The target is a PD-(D/E)XK nuclease domain-containing protein from Succinimonas.

Target sequence: PVPEKSPEDAEAAREFEEFVKSSIMPGAKDLNTLRGRADLVAINTNPRGPSYIFEFKYKRNAKSRDTTIMRVTKTLYERAVKQLNFYVTDDRLSKVPDLRRYVIMYVYGRFIIKEVLS

Starting minibinder: MSKIAFLTVYKGDKEIFSAEIEVTNKDGNKEYRIKLSEKAKENKSDEYPLFLKLAIALASIFGFR

Predicted starting complex, target first:
Amino acid sequence: PVPEKSPEDAEAAREFEEFVKSSIMPGAKDLNTLRGRADLVAINTNPRGPSYIFEFKYKRNAKSRDTTIMRVTKTLYERAVKQLNFYVTDDRLSKVPDLRRYVIMYVYGRFIIKEVLS
Amino acid sequence: MSKIAFLTVYKGDKEIFSAEIEVTNKDGNKEYRIKLSEKAKENKSDEYPLFLKLAIALASIFGFR
Repeated sequence: PVPEKSPEDAEAAREFEEFVKSSIMPGAKDLNTLRGRADLVAINTNPRGPSYIFEFKYKRNAKSRDTTIMRVTKTLYERAVKQLNFYVTDDRLSKVPDLRRYVIMYVYGRFIIKEVLS
Repeated sequence: MSKIAFLTVYKGDKEIFSAEIEVTNKDGNKEYRIKLSEKAKENKSDEYPLFLKLAIALASIFGFR
């Protein structure tokens, strides 16, 4: 499964990536896996330090009658977890000793960030 | 002239960070005012600096879209 991304989401992901590279983790980069593109992978140059993979999901508009933030967030999270589980099987990531996995969701004006524990 | 963003971080089902970020755009300059939850103040996670930076970055990038 390849992640769906609107043009607005893609531009926001690029801006976020630049911020991470410049301000948070040198060496952060966009990683094309054999089976798709992870949104942001930041591999620590210090092998004892944490590394990160982020998957970004965006829900701008829901005018249907089943629009609760809880239901939308659950759906986005489950989709993102499947994508992250798929990406981390890549040989370039499977050898990273402390790879922490996060889903970043922007849902109806709120950011909800969840660490994927397994 | 100003916008408020909310950010919450979970580890599993446990909320470990929460922030309210006010972003004010004044003549092309952005100013940030960040209000942290009591849970954020109680956490001693090594990722606290990361969460704070994420809150600022995400609010700045998405707060005006």

All structures and binding changes described here are computed predictions, not measurements.

The first variant is Ala57Gly, at a position in the binder's helix that rests against target Phe19. It is predicted to be a better binder than the starting design and becomes the parent, the design on which further substitutions are made. Glycine only grazes Phe19, and binder Lys53 also loses that ring. Removing the methyl group may let the helix settle differently, but the contacts do not explain the gain.

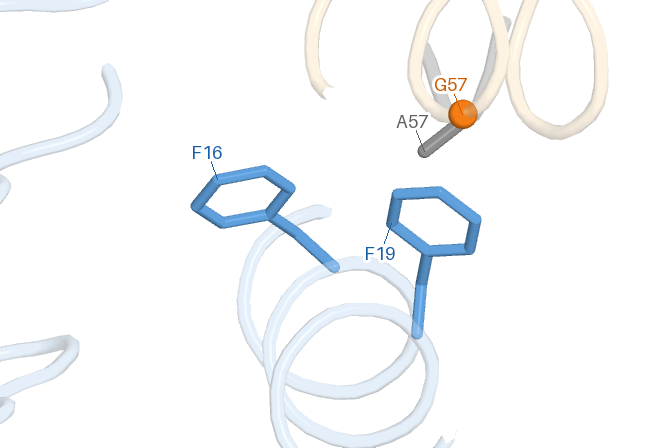
Ala57Gly near target Phe16 and Phe19, with the old side chain gray, the new one orange and target residues blue. Here and below, any dashes link polar atoms that lie close in one sampled model; the text follows the consensus of the predictions, so the two can differ.

Ala5Val/Val9Ile/Ile16Val alters the binder's strands. In the first strand, Ala5 grazes target Gly109 and Phe111, and Val9 lies against target Ile113; Ile16, in the second, has no steady contact. This variant is predicted to outbind the parent and replaces it. Val5 now packs on Phe111, Ile9 keeps Ile113, and binder Leu54 reaches target Phe54. Fuller hydrophobic packing is a plausible reason, though no single substitution can be credited.

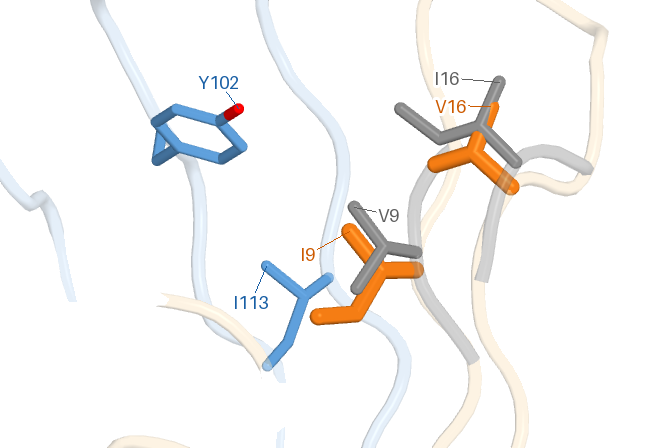
Val9Ile and Ile16Val, with target Tyr102 and Ile113.

Next comes Leu7Phe/Tyr10Glu/Glu47Leu. Leu7 contacts target Phe111 and Ile113, and Tyr10 covers target Ile112 and Lys114. In the helix, Glu47 forms a salt bridge with target Arg100 and hydrogen bonds to target Tyr52 and Tyr102. The variant is predicted to bind far less tightly than the parent. Glu10 pairs with Lys114 but leaves Ile112, Phe7 loses Ile113, and Leu47 cannot make glutamate's polar bonds. The new salt bridge seems poor compensation.

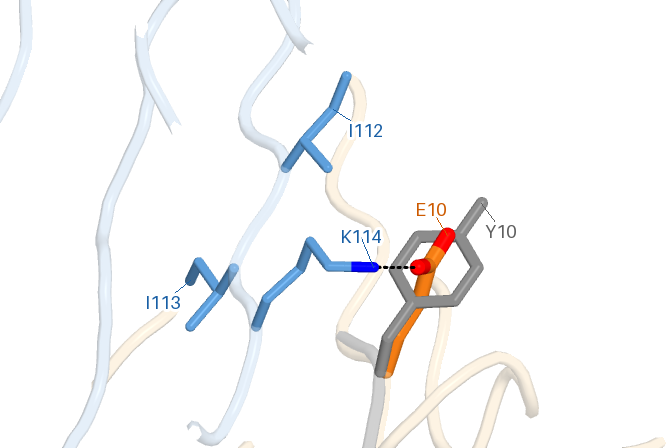
Tyr10Glu, with target Ile112, Ile113 and Lys114.

In Val5Ile/Phe6Leu/Ile61Asp/Phe62Leu, the strand positions originally touch target Phe111 and Arg110. Late in the helix, Ile61 contacts target Ala12, Glu15 and Phe16, and Phe62 contacts target Ala12, Phe56, Tyr106 and Phe111. The modeled complex is greatly destabilized. The strand contacts survive, but Leu62 reaches only Ala12 and target Tyr58, and Asp61 trades its packing for a like charge beside Glu15, a probable liability.

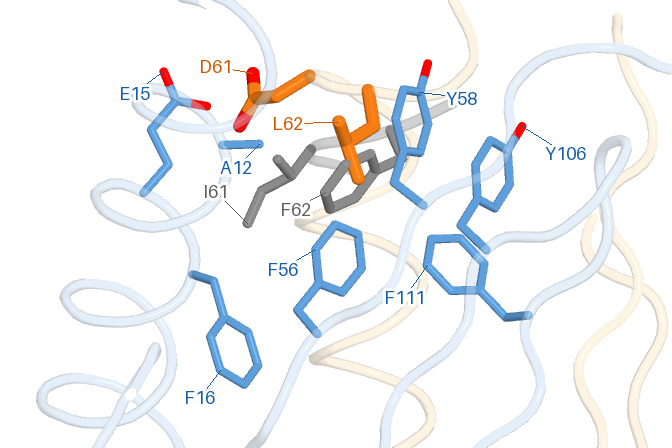
Phe62Leu and Ile61Asp, with target Ala12, Glu15, Phe16 and nearby aromatic residues.

Leu50Phe/Phe51Tyr/Leu54Met/Phe62Asn reworks the helix. Besides the Phe62 contacts, it affects Leu50 on target Ile24 and Tyr52, Phe51 on target Tyr102, and Leu54 on target Phe16 and Phe54. Binding is expected to hold, and the parent stays. On the target, Phe50 adds Phe54 and Tyr102, while Met54 touches Phe16, Tyr102 and Ile113. These contacts may offset Tyr51 slipping from Tyr102 and Asn62 exchanging its packing for a backbone hydrogen bond to Glu15.

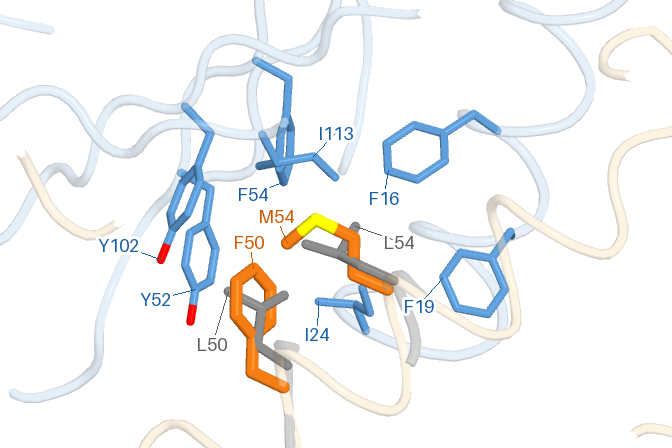
Leu54Met and Leu50Phe, with target residues including Phe16, Ile24, Phe54 and Tyr102.

Tyr10Phe removes the hydroxyl from the ring lying on target Ile112 and Lys114. One would expect this variant to bind about as tightly as the parent, which is retained. Phe10 preserves that packing and the backbone hydrogen bonds to target Ile113 and Glu115, so the hydroxyl appears dispensable.

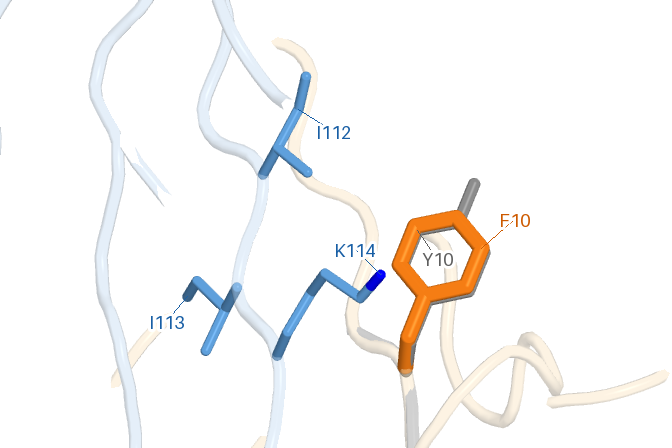
Tyr10Phe, with target Ile112, Ile113 and Lys114.

Tyr10Phe/Asp27Asn/Ile34Val/Ser37Asn combines the same substitution with changes in two loops and the third strand, at sites without steady target contact. It is predicted to be on par with the parent and is not kept. Phe10 behaves as before, and the other new residues stay off the interface, consistent with the unchanged prediction.

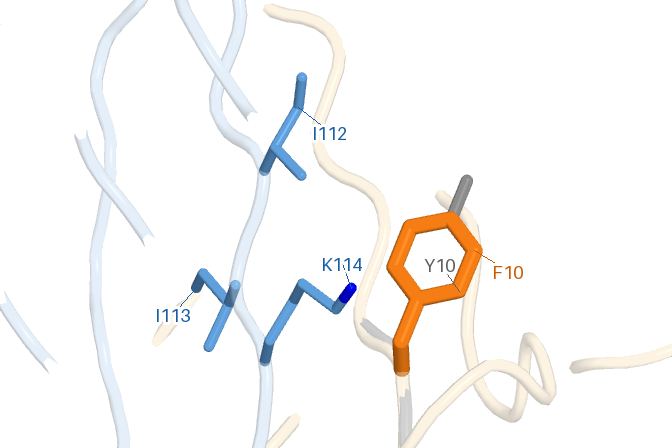
Tyr10Phe in the combined variant, with target Ile112, Ile113 and Lys114.

Phe6Tyr/Ile9Met/Gly12Tyr/Leu54Trp changes Phe6 on target Arg110, Ile9 on target Ile113, Leu54 on target Phe16 and Phe54, and a loop glycine that skims target Lys114, Glu115 and Leu117. It is predicted to underperform the parent badly. Tyr6 leaves Arg110, Met9 keeps Ile113, and Tyr12 gains Leu117. Trp54 abandons Phe16 for target Ile24, Tyr52 and Tyr102, retaining Phe54, while binder Phe51 loses Tyr102. The bulky indole may crowd its neighbors, although its effect is not isolated.

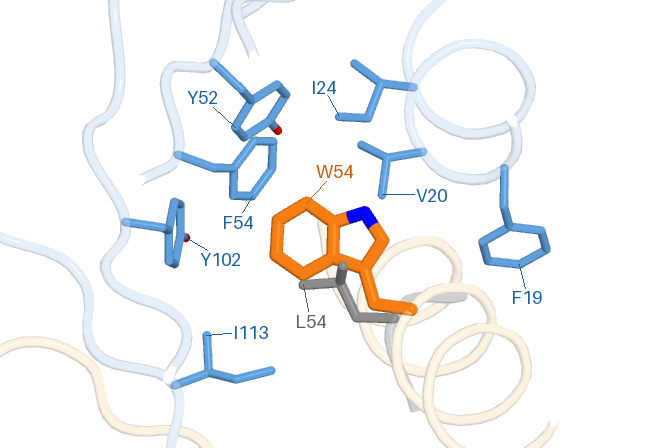
Leu54Trp, with target residues including Ile24, Tyr52, Phe54 and Tyr102.

Leu7Arg/Glu47Asp/Gly57Thr involves the leucine on target Phe111 and Ile113, the glutamate paired with target Arg100, and the glycine beside target Phe19. This variant is computed to bind much less tightly than the parent. It cannot be placed reliably on the target, so its contacts are unknown. A charge on a hydrophobic patch, a shorter acid and a branched residue in the helix could each contribute.

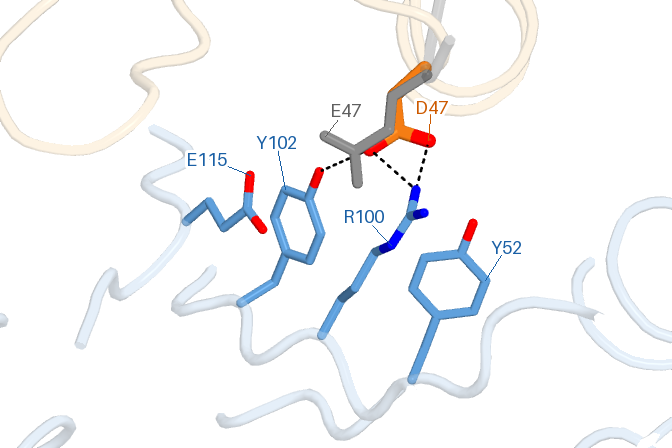
Glu47Asp, with target Tyr52, Arg100, Tyr102 and Glu115.

Phe6Arg replaces the ring resting on target Arg110. In the model the complex is essentially unaffected, and the parent stands. Arg6 loses that packing but keeps the backbone hydrogen bond to target Phe111, suggesting that the main chain matters more here than the side chain.

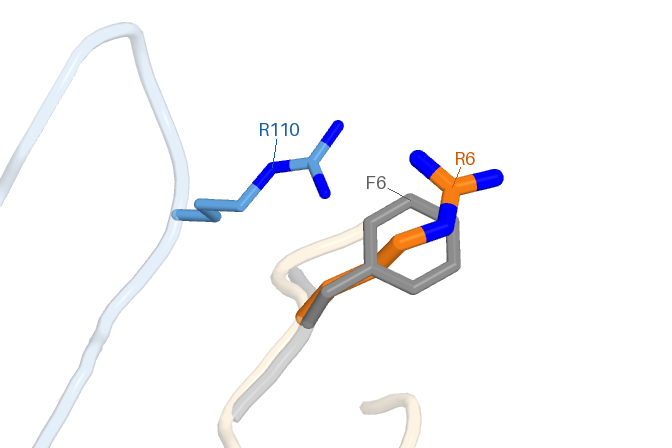
Phe6Arg, with target Arg110.

Phe6Glu/Glu47Lys/Gly57Ala changes the residue on target Arg110, reverses the charge facing target Arg100, and restores the methyl group near target Phe19. Binding is expected to fall sharply. Glu6 forms a salt bridge with Arg110, and Ala57 regains Phe19. Lys47 pairs with target Glu115 but brings positive charge to Arg100 and loses the hydrogen bonds to target Tyr52 and Tyr102. That reversal probably adds to any cost of undoing Ala57Gly.

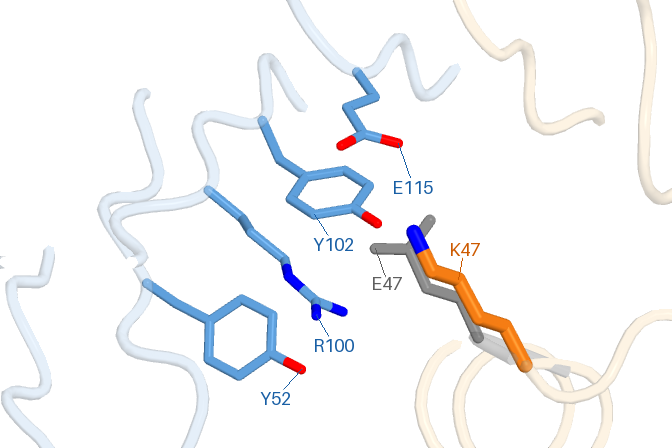
Glu47Lys, with target Tyr52, Arg100, Tyr102 and Glu115.

Phe6Ser/Tyr10Asp/Glu47Trp/Leu54Ile spans strand and helix, where the original residues contact, respectively, target Arg110, Ile112 and Lys114, Arg100 and its neighboring tyrosines, and Phe16 and Phe54. One would expect it to bind far more weakly than the parent. No dependable bound arrangement emerges. Losing both the ring at 10 and the acid at 47 is a possible cause.

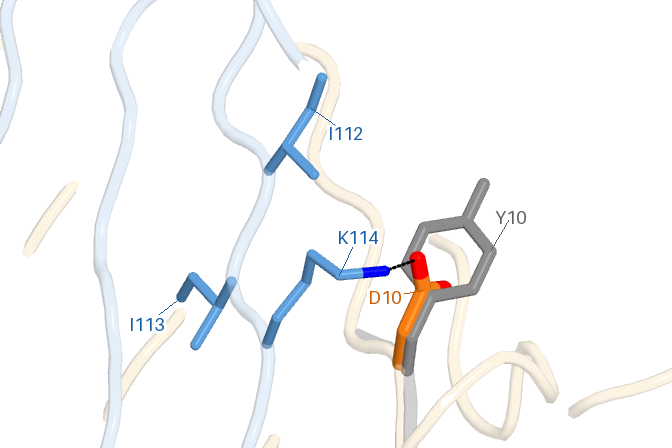
Tyr10Asp, with target Ile112, Ile113 and Lys114.

Phe6Lys puts another positive side chain in place of the ring on target Arg110. Its predicted binding is on par with that of the parent, which remains. Lys6 packs on Arg110 and retains the backbone bond to target Phe111, again implying a permissive position.

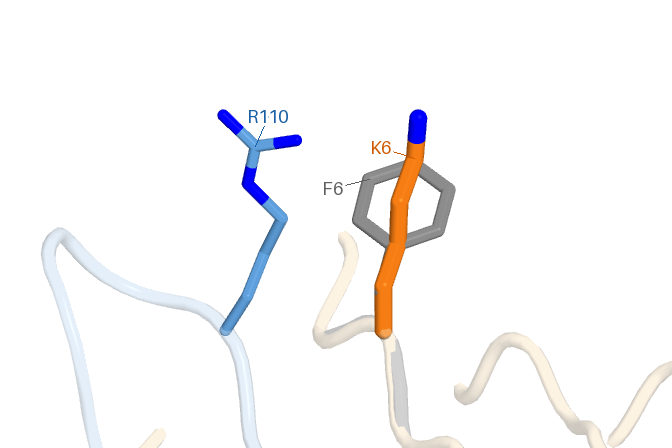
Phe6Lys, with target Arg110.

In Phe6Leu/Thr8Ile/Leu58Gln/Ile61Glu, Phe6 starts on target Arg110, and the Thr8 backbone bonds to target Phe111 and Ile113. In the helix, Leu58 contacts target Phe16 and Phe111, and Ile61 contacts target Ala12, Glu15 and Phe16. The variant is predicted to fall far short of the parent. Leu6 leaves Arg110, but the backbone bonds persist. Gln58 sits among target Phe16, Tyr106 and Phe111, while Glu61 shifts to target Phe19. Polar groups probably pay a desolvation penalty on this hydrophobic surface.

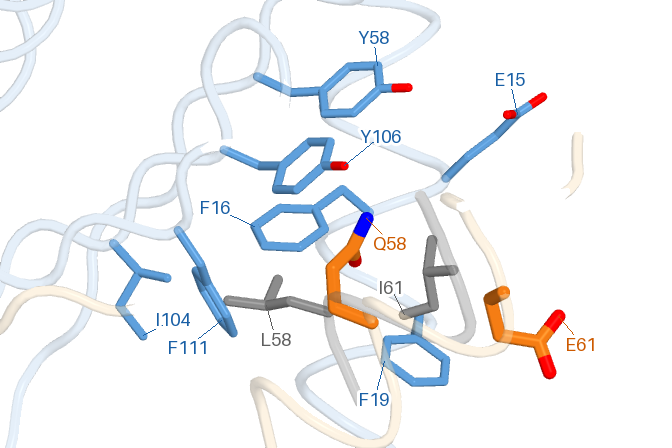
Leu58Gln and Ile61Glu, with target residues including Phe16, Phe19, Tyr106 and Phe111.

Tyr10Ile/Glu47Pro/Phe51Tyr/Arg65Ser alters the ring on target Ile112 and Lys114, the partner of target Arg100, and the ring on target Tyr102. It also replaces the terminal arginine, which touches target Ala12 and pairs with target Glu15. It is predicted to bind less tightly than the parent. Ile10 loses Ile112, Pro47 and Tyr51 only brush their former partners, and Ser65 makes no steady contact. The lost salt bridges and thinner packing plausibly share the blame.

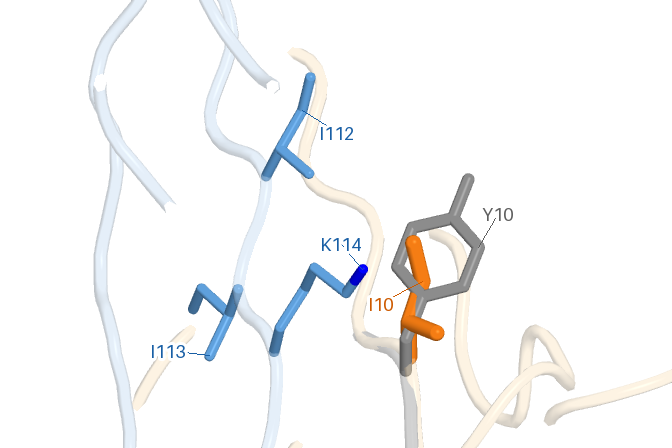
Tyr10Ile, with target Ile112, Ile113 and Lys114.

Phe6Pro/Leu7Val/Tyr10Phe/Ser37Asn changes Phe6 on target Arg110, Leu7 on target Phe111 and Ile113, Tyr10 on target Ile112 and Lys114, and a loop serine off the interface. The modeled complex is stabilized, and this variant becomes the parent. Pro6 and Phe10 keep their predecessors' contacts, Val7 retains only Phe111, and binder Leu58 gains target Ile104. Since the substitutions at 10 and 37 made no evident difference earlier, Pro6 and Val7 are the likelier contributors, perhaps by restraining the strand's conformation.

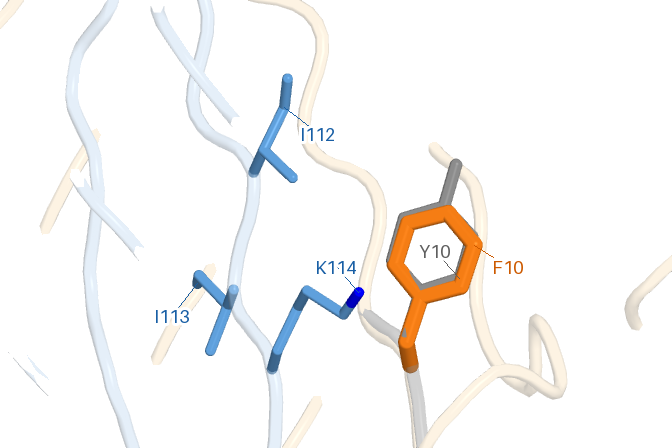
Tyr10Phe in this variant, with target Ile112, Ile113 and Lys114.

Lys3Arg/Lys11Glu/Leu50Lys/Gly57Ser is built on the new parent. There, Lys3 grazes target Tyr106, Lys11 grazes target Glu115 and Leu117, and Gly57 grazes target Phe19, while Leu50 packs on target Ile24, Tyr52 and Tyr102. Binding is expected to drop steeply, so the parent is kept. Arg3 has no steady contact, Ser57 just brushes target Glu15, and Glu11 places like charge near Glu115. Lys50 keeps Ile24 and bonds to the backbone of target Ser23 but leaves both tyrosines. Repulsion and lost hydrophobic packing are reasonable explanations.

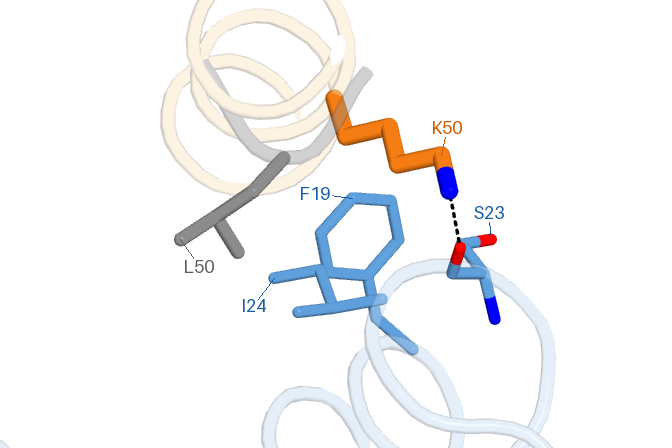
Leu50Lys, with the old binder laid onto the new pose, beside target Phe19, Ser23 and Ile24.

The best design therefore carries Ala5Val/Phe6Pro/Leu7Val/Val9Ile/Tyr10Phe/Ile16Val/Ser37Asn/Ala57Gly. It has a confidently modeled interface and is predicted to bind far better than the starting design.

Final sequence: MSKIVPVTIFKGDKEVFSAEIEVTNKDGNKEYRIKLNEKAKENKSDEYPLFLKLAIGLASIFGFR

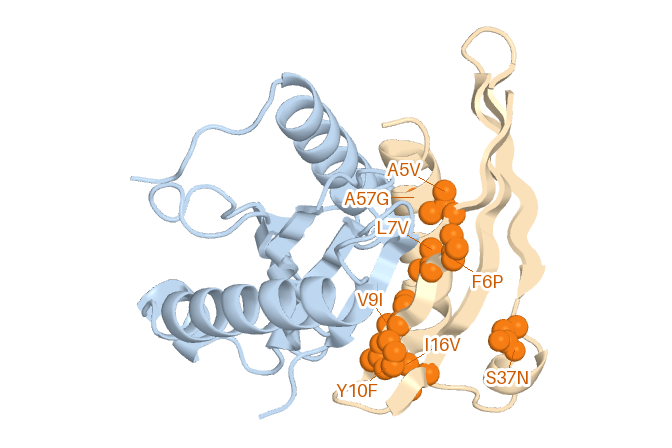
The final complex, with the target pale blue, the binder pale orange and side chains that differ from the start as orange spheres.

For this target, the predictions favor a binder strand that pairs through its backbone with target Phe111, Ile113 and Glu115. Branched hydrophobic residues suit binder positions 5, 7 and 9, and an aromatic ring at 10 covers target Ile112 and Lys114. Position 6 tolerates varied side chains, with proline in the best design.

Alongside the strand, the predictions favor a helix with hydrophobic residues at 50, 51, 54, 58 and 61, facing a target surface that includes Phe16, Ile24, Tyr102 and Phe111. Phenylalanine at 62 packs extensively, though it can be replaced when other helix positions change too. Glycine is preferred to alanine at 57, and glutamate at 47 suits target Arg100 and Tyr102: every variant replacing it is predicted to bind worse.

The features to avoid, all inferred from combined substitutions, are charged or polar residues at 7, 50, 58 and 61, tryptophan at 54, acids at 10, and like charges beside target Glu15 or Arg100.